# Mutations in a minibinder against a Thermomonosporaceae ferritin-like protein

The target was a ferritin-like domain-containing protein from Thermomonosporaceae.

Target sequence: MPRPSPDVAVLTGAMTAERGLIALYEAVLRTHSGLVGRLTPMLAHHREHLTVLGRHHLPGTEPLVPPAPVTPAAVPDKESEALDLLRDAESRAAAGRAEDVRLVAPGVAQLLASIGAGEAWHAALLGAER

Starting minibinder sequence: NTFSLEEFVKFFEKMLKESDGDVKEFKKAVKAFIKAVKKELKSEGDSEDSKEIIELLDKLEKKVDKLN

The predicted pose of the binder on its target:
């Protein structure tokens, strides 16, 4: 079995993180449908992140079967606690992108930094309106 | 397709408009993140790749500063 390059391994991890965030946003929206207006733009942003990451992952190869989703936390019944859950997830994802930047080639690093900046902004938005 | 910084900035503009977000708080959050990434890069020492990444992050920050 061939080993992925270091950039491919980092991109795979970033895609897994984005899939985890997408799944968590979808779970929160199933529980708290009143948040649809607030969360839909952020969810769409994560879907775009995943698309862009996929373009860089292994150009010219067939898409990989998605790995099993990260085990999601239970969605709290209180809306404010569900927003805290999302904010914490976004903060952890942004930190992961910042750590990844030094592990990849500069073009990939710029992509990861751009995604991480978006995740940090999402965390700020989620923390401001509880 | 190669990721374009201009495409990402346009996505941020859309997100700000749709979220009714405060542009000053957006700039603050992005700048704080970029500062954290630069700190990570400088802890690795002085490599040619780190210099190039810092230059690319400066370009991102510059475009973010121009958002209204």
């Amino acid at each position: 079995m061939p080993r992925p390059s270091p950039d491919v391994a980092v991109l795979t991890g970033a895609m897994t993180a984005e899939r985890g965030l997408i799944a968590l946003y979808e779970a929160v929206l199933r529980t708290h449908s009143g948040l649809v207006g607030r969360l839909t733009p952020m969810l769409a942003h994560h879907r775009e992140h995943l698309t862009v990451l996929g373009r860089h992952h292994l150009p010219g190869t067939e898409p990989l079967v998605p790995p099993a989703p990260v085990t999601p936390a239970a969605v709290p019944d209180k809306e404010s606690e569900a927003l805290d859950l999302l904010r914490d997830a976004e903060s952890r994802a942004a930190a992961g992108r910042a750590e990844d930047v030094r592990l990849v080639a500069p073009g990939v690093a710029q992509l990861l930094a751009s995604i991480g900046a978006g995740e940090a902004w999402h965390a700020a938005l989620l923390g401001a309106e509880r | 397709n190669t990721f374009s910084l201009e495409e990402f900035v346009k996505f941020f503009e859309k997100m700000l408009k749709e979220s009714d977000g405060d542009v000053k708080e957006f700039k603050k959050a992005v700048k704080a993140f970029i500062k954290a990434v630069k700190k990570e890069l400088k802890s690795e020492g002085d490599s040619e790749d780190s210099k190039e990444i810092i230059e690319l992050l400066d370009k991102l920050e510059k475009k973010v500063d121009k958002l209204n």

All structures and effects described here were computed, and none rests on a binding measurement.

## 1. E25D and F26R

The first variant, E25D with F26R, was predicted to bind worse than the starting design, which remained the reference (the best design so far). Binder Glu25 and Phe26, in helix 2, had both rested against target Trp121. The variant could not be placed reliably, so poorer packing around that indole was only a possible cause.

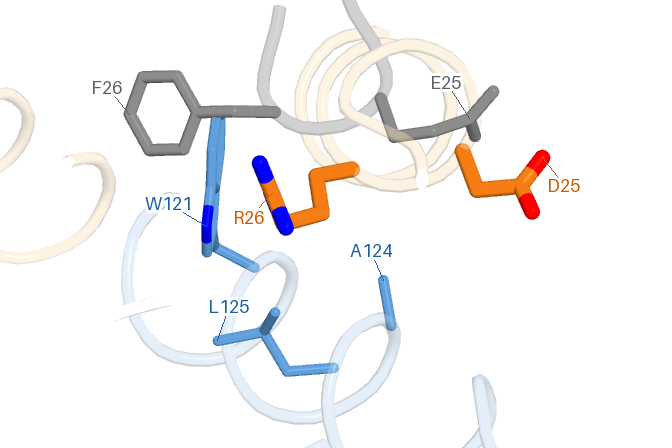
F26R and E25D near target Trp121, Ala124 and Leu125, with old side chains in gray, new ones in orange and target residues in blue. In every panel, a dashed line is a polar contact in that particular model; a bond that most other predictions lack is treated as absent in the text.

## 2. E44Y and E52Q

With E44Y and E52Q, the modelled interface deteriorated. Binder Glu44, in helix 2, had formed a salt bridge with target Arg102, whereas tyrosine offered packing and a hydrogen bond without the complementary charge. In helix 3, binder Gln52 kept little of the contact that glutamate had made with target Pro106. Either change could have contributed.

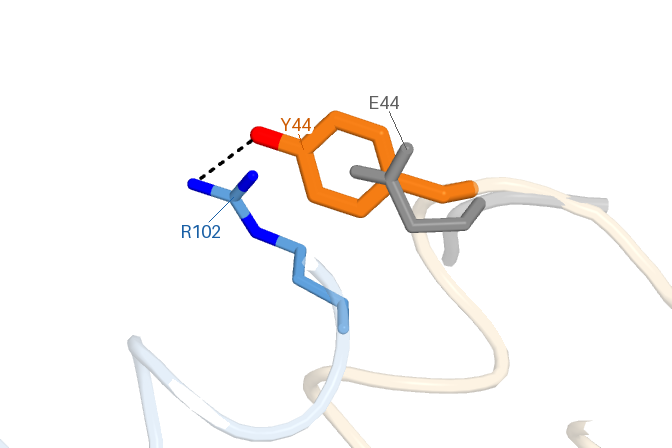
E44Y beside target Arg102.

## 3. F11M and D22M

Combining F11M and D22M gave a predicted loss. Binder Phe11, in helix 1, had lain against target His45 and Glu48, but methionine only grazed target His49. Binder Met22, in a loop, reached target Leu125, and binder Ser19 met target Trp121. These additions may have been too little to replace the broad aromatic contact.

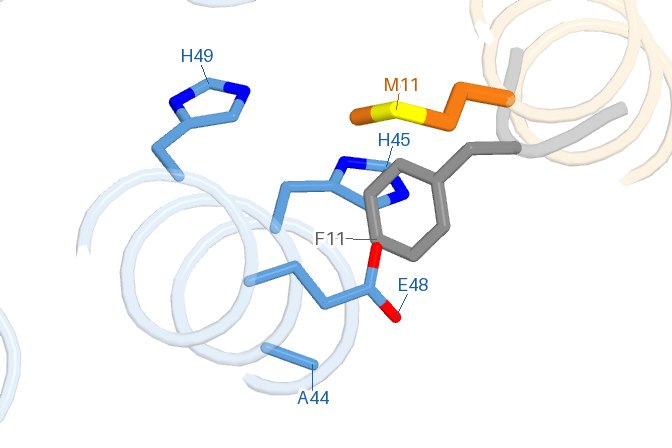
F11M with target His45, Glu48 and His49.

## 4. A29G

A29G was predicted to be very harmful. Binder Ala29, in helix 2, had sat against target Trp121, and the variant had no dependable binding geometry. Glycine lacks the methyl group and favors helices less, so both packing and helix stability may have suffered.

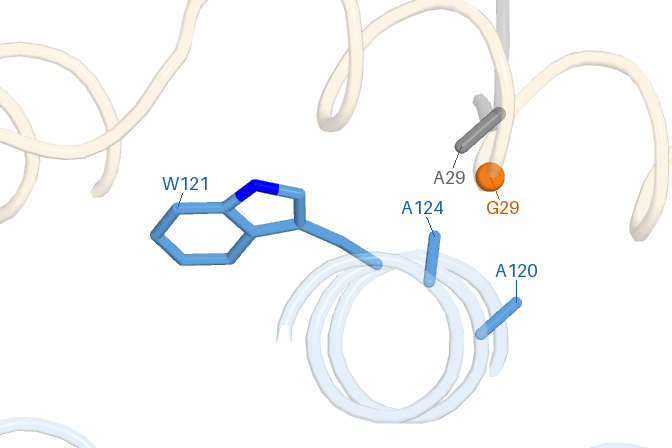
A29G near target Ala120, Trp121 and Ala124.

## 5. L57W

The L57W variant was predicted to bind worse. Binder Leu57, in helix 3, had made only marginal contact with target Ala113. A bulky indole may not have fitted there, although the modelled complex was too uncertain to show this.

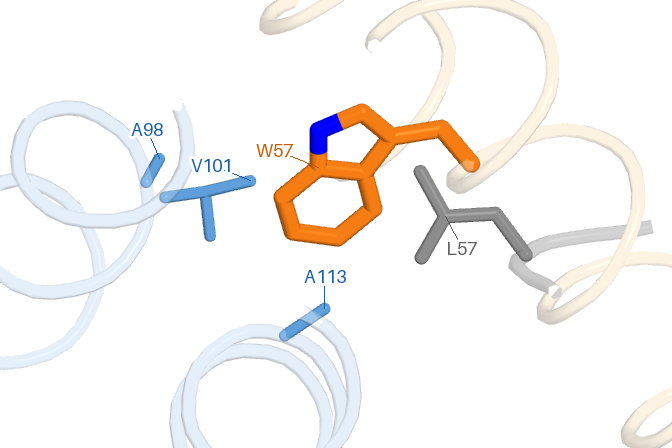
L57W near target Ala98, Val101 and Ala113.

## 6. D22E and I53H

D22E together with I53H was predicted to be harmful. Binder residue 22 stayed at the fringe of target Trp121. Binder Ile53, in helix 3, had covered target Val101, Pro106 and Ala109; histidine gave up the proline contact and hydrogen-bonded to the backbone of target Val101 and Val104. This nonpolar patch may prefer an aliphatic partner, but I53H was not tested alone.

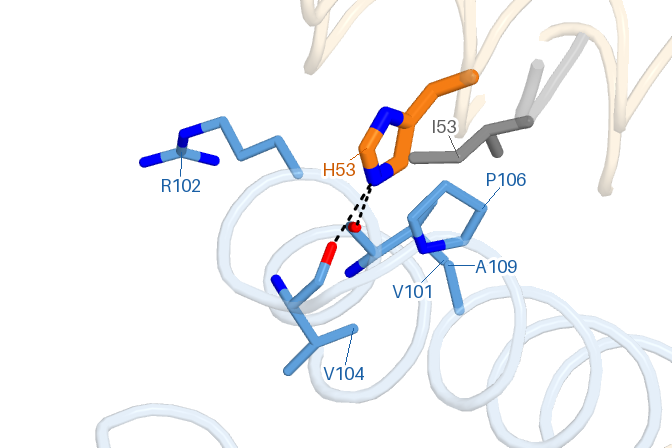
I53H among target Val101, Val104, Pro106 and Ala109.

## 7. G21F

G21F produced a large predicted loss. Binder Gly21 had scarcely contacted target Trp121, and the variant yielded no trustworthy complex, so contacts did not explain the result. This loop may need a backbone conformation that glycine adopts more easily than phenylalanine.

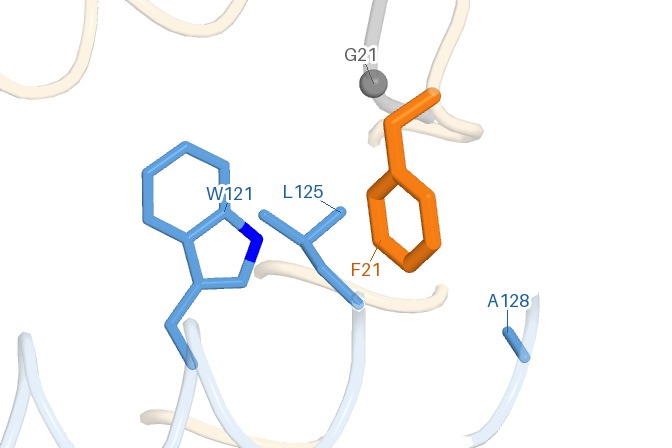
G21F near target Trp121, Leu125 and Ala128.

## 8. E18D

With E18D, the modelled interface improved, and this variant became the reference. Binder Glu18, in helix 1, had leaned on target Pro41. Aspartate kept that contact and added packing and a hydrogen bond with target His45, while binder Ser19 settled against target Trp121. The shorter side chain plausibly held its carboxylate where it could engage the histidine without leaving the proline.

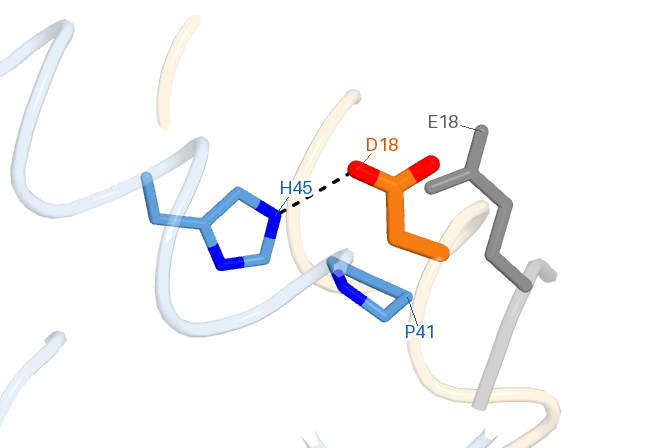
E18D beside target Pro41 and His45.

## 9. D18E and D22E

The variant carrying D18E and D22E was predicted to bind much worse. Binder Glu18 still hydrogen-bonded to target His45 but left target Pro41, suggesting that the hydrogen bond alone was insufficient. Binder residue 22 remained peripheral, though its mutation may also have mattered. Elsewhere, a backbone hydrogen bond formed between binder Phe3 and target His56, and the one between binder Leu56 and target Gln110 disappeared.

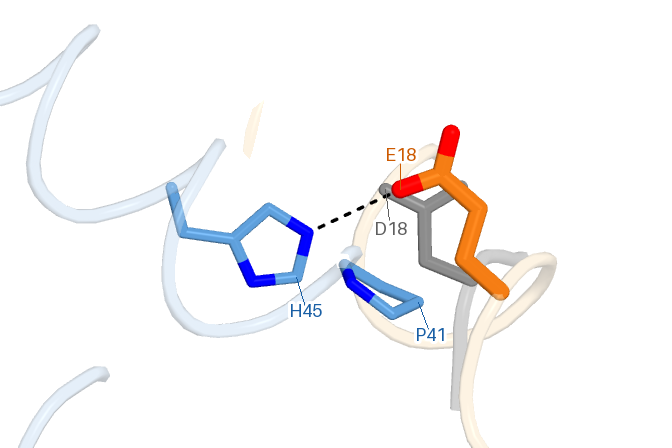
D18E beside target Pro41 and His45.

## 10. L56R

L56R was predicted to be harmless but offered no clear gain and was not retained. At this helix 3 position of the binder, arginine lay against target Pro106 and Gln110 as leucine had, and a hydrogen bond to Gln110 replaced the earlier backbone one. Its methylene chain probably stood in for the leucine surface.

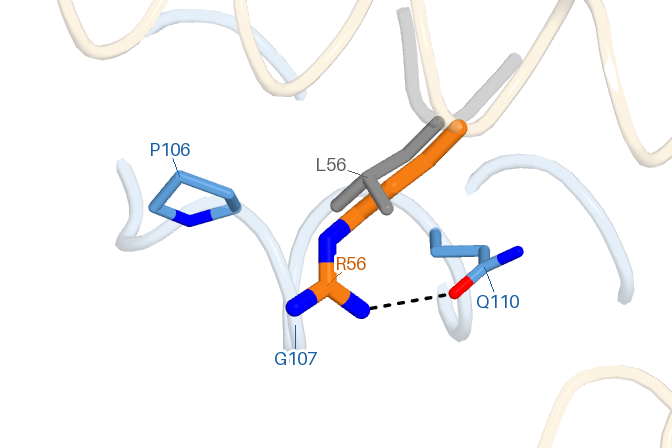
L56R with target Pro106, Gly107 and Gln110.

## 11. T2D and F33Y

T2D and F33Y together brought a predicted gain and entered the reference. Binder residue 2 had no persistent target contact before or after. In helix 2, binder Tyr33 preserved the ring's packing on target Ala94, Ala98, Ala113, Gly116, Ala117 and Ala120, and added hydrogen bonds to the backbone of Ala94 and Ala98. Such small residues leave room for a ring and expose main chain to a hydroxyl, which could explain the gain, although neither mutation was isolated. Binder Phe3 also moved from target Val52 toward Gly107 and Val108.

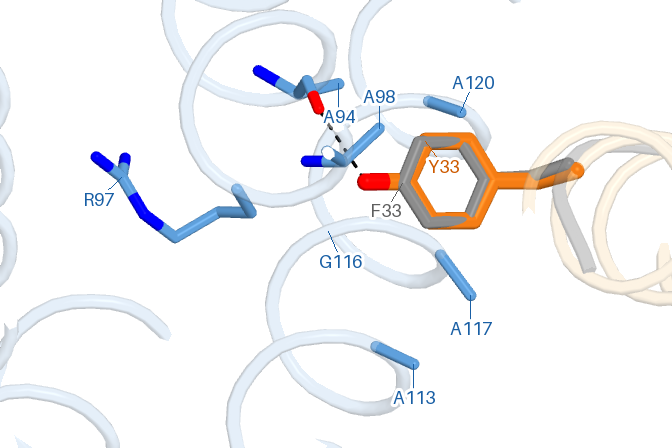
F33Y among target Ala94, Ala98, Ala113, Gly116, Ala117 and Ala120.

## 12. F26L and E44D

After F26L and E44D, the modelled interface deteriorated sharply. Binder Leu26 still met target Trp121, and binder Asp44 kept the salt bridge to target Arg102, so the local contacts did not account for the loss. Among more distant changes, binder Phe3 left target Gly107 and Val108, and binder Phe8 left target Gln110.

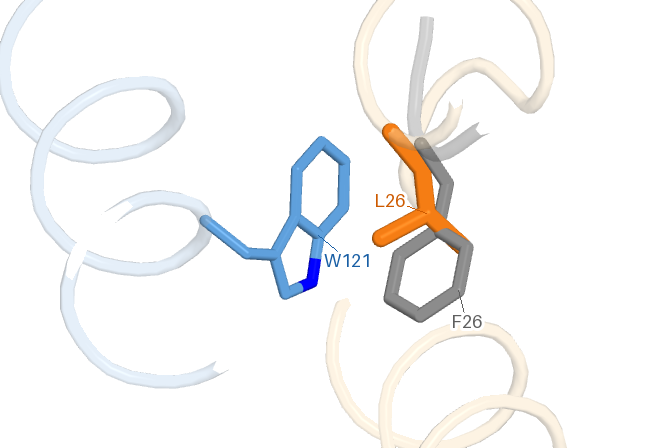
F26L beside target Trp121.

## 13. D2H and Y33M

Pairing D2H with Y33M was predicted to be strongly harmful. Binder His2 only brushed target His56. Binder Met33 lacked the backbone hydrogen bonds of tyrosine and, although it reached target Arg97, no longer covered target Ala94, Ala113 or Ala120. This was consistent with the alanine-rich surface preferring a broad ring with a hydroxyl, without excluding an effect of D2H.

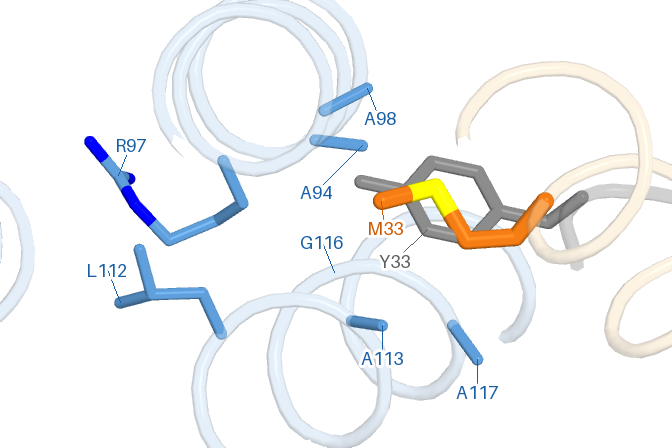
Y33M among target Ala94, Arg97, Ala98, Gly116 and Ala117.

## 14. F26V and E44D

F26V with E44D led to a large predicted loss. The binder shifted on the target, rearranging the contacts of its Phe3, Phe8 and Phe11. Binder Val26 touched target Leu125 as well as Trp121, while binder Asp44 stayed against target Arg102 without a salt bridge. Valine's low helix propensity or aspartate's shorter reach could have been responsible.

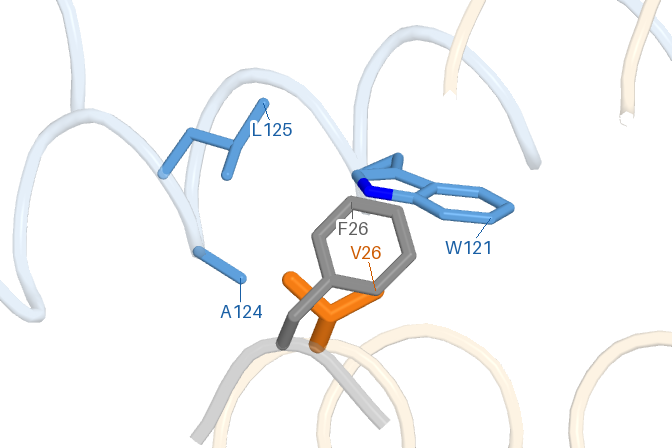
F26V near target Trp121, Ala124 and Leu125, with the old binder superimposed on the new pose.

## 15. F3Y and F8L

F3Y and F8L were jointly predicted to be helpful, and both were carried into the reference. In the binder's N-terminal loop, Phe3 had contacted target His56, Gly107, Val108 and Leu111, whereas Tyr3 lay on target Val52 and His56. Binder Leu8, in helix 1, retained the contacts with target Gln110, Leu111 and Ser114, so these did not require a ring. Binder Met15 gained contact with target His122. The gain may have reflected a better-seated helix 1, but could not be assigned to either mutation.

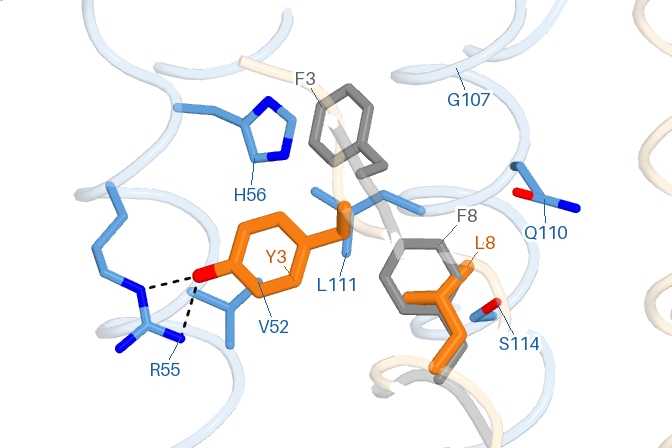
F3Y and F8L with target Val52, His56, Gln110, Leu111 and Ser114.

## 16. L8F and F26L

With L8F and F26L, the design was predicted to bind worse. Both positions kept their target partners, but other helix 1 contacts changed. Binder Phe11 and Lys14 gained packing, while binder Met15 left target His122 and binder Ser19 lost its packing and hydrogen bond with target Trp121. Every variant replacing binder Phe26 had fared worse, though always alongside another mutation.

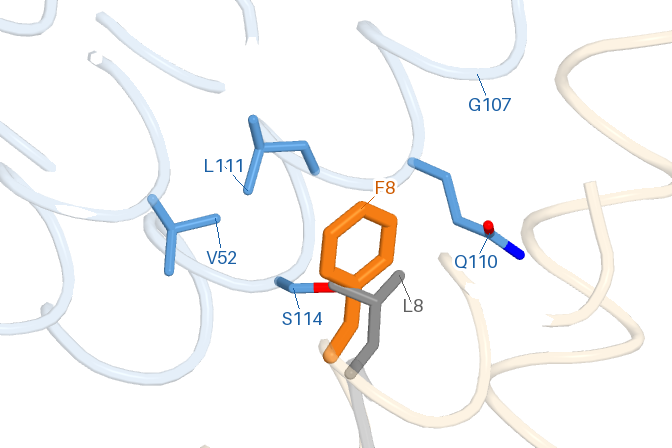
L8F near target Gln110, Leu111 and Ser114.

## 17. L60F

L60F resulted in a predicted loss. In helix 3, binder Phe60 rested on target Ser114 just as leucine had. Binder Met15 switched from target His122 to Trp121, and binder Phe11 reached target His45. The larger ring may have disturbed helix 1 indirectly, since its own contact offered no explanation.

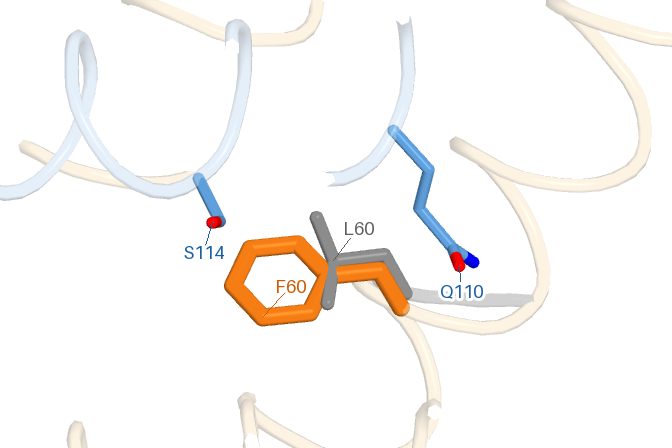
L60F near target Gln110 and Ser114.

## 18. D18L

The modelled interface with D18L deteriorated. Binder Leu18 preserved packing against target Pro41 and His45 but could not hydrogen-bond to the histidine. The hydrogen bond from binder Ser19 to target Trp121 also vanished, as did the contact of binder Met15 with target His122. Together with the glutamate variants, this suggested that aspartate suited the site by combining short reach with a polar tip.

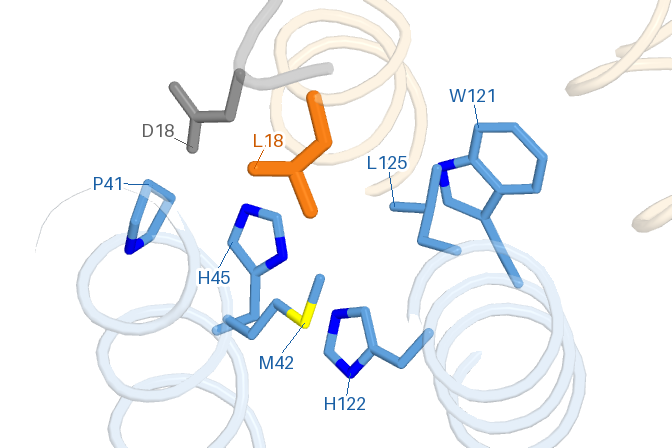
D18L with target Pro41, His45, Trp121 and His122.

## 19. F12L

F12L left predicted binding essentially unchanged and was not adopted. Binder Phe12, in helix 1, had pressed against target Ser114 and Ala117, which leucine only skimmed, and binder Asp18 lost contact with target Pro41. New contacts of binder Asn1, Asp2 and Ser19 with target His56, Gly107 and Leu125, respectively, may have compensated.

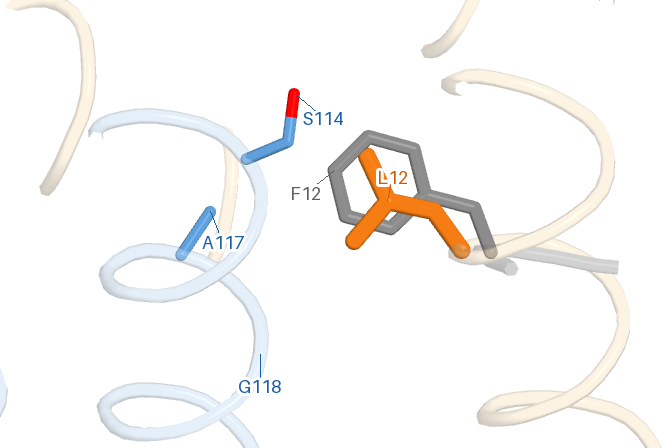
F12L near target Ser114, Ala117 and Gly118.

## Final design and preferences of the target

The best design was variant 15, which carried T2D, F3Y, F8L, E18D and F33Y. It was predicted to bind much better than the starting design, and its interface was modelled with confidence.

Final sequence: NDYSLEELVKFFEKMLKDSDGDVKEFKKAVKAYIKAVKKELKSEGDSEDSKEIIELLDKLEKKVDKLN

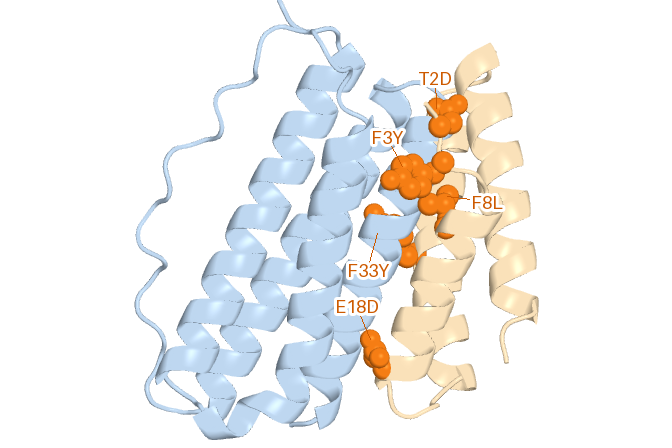
The final complex, with the target in pale blue, the binder in pale orange and side chains differing from the start as orange spheres.

The predictions favored a largely nonpolar binder face with well-placed polar groups. The best designs had Tyr33 on the target's alanine-rich surface, bonding to the backbone of Ala94 and Ala98, and a short acid, Asp18, against target Pro41 and His45. Binder Ser19, Glu25, Phe26 and Ala29 surrounded target Trp121. The aliphatic binder residues Val37, Leu41 and Ile53 covered the region around target Val101 and Pro106, and binder Glu44 paired with target Arg102. Binder Tyr3 and Leu8 were favored as a pair, while position 12 tolerated leucine and position 56 arginine.

Single mutations in the binder argued against glycine at 29 and phenylalanine at 21 most strongly, and also against tryptophan at 57, phenylalanine at 60 and leucine at 18. With less certainty, because the mutations came in pairs, the predictions disfavored removing the binder's rings at 11, 26 and 33, replacing Glu44, or putting histidine at 53.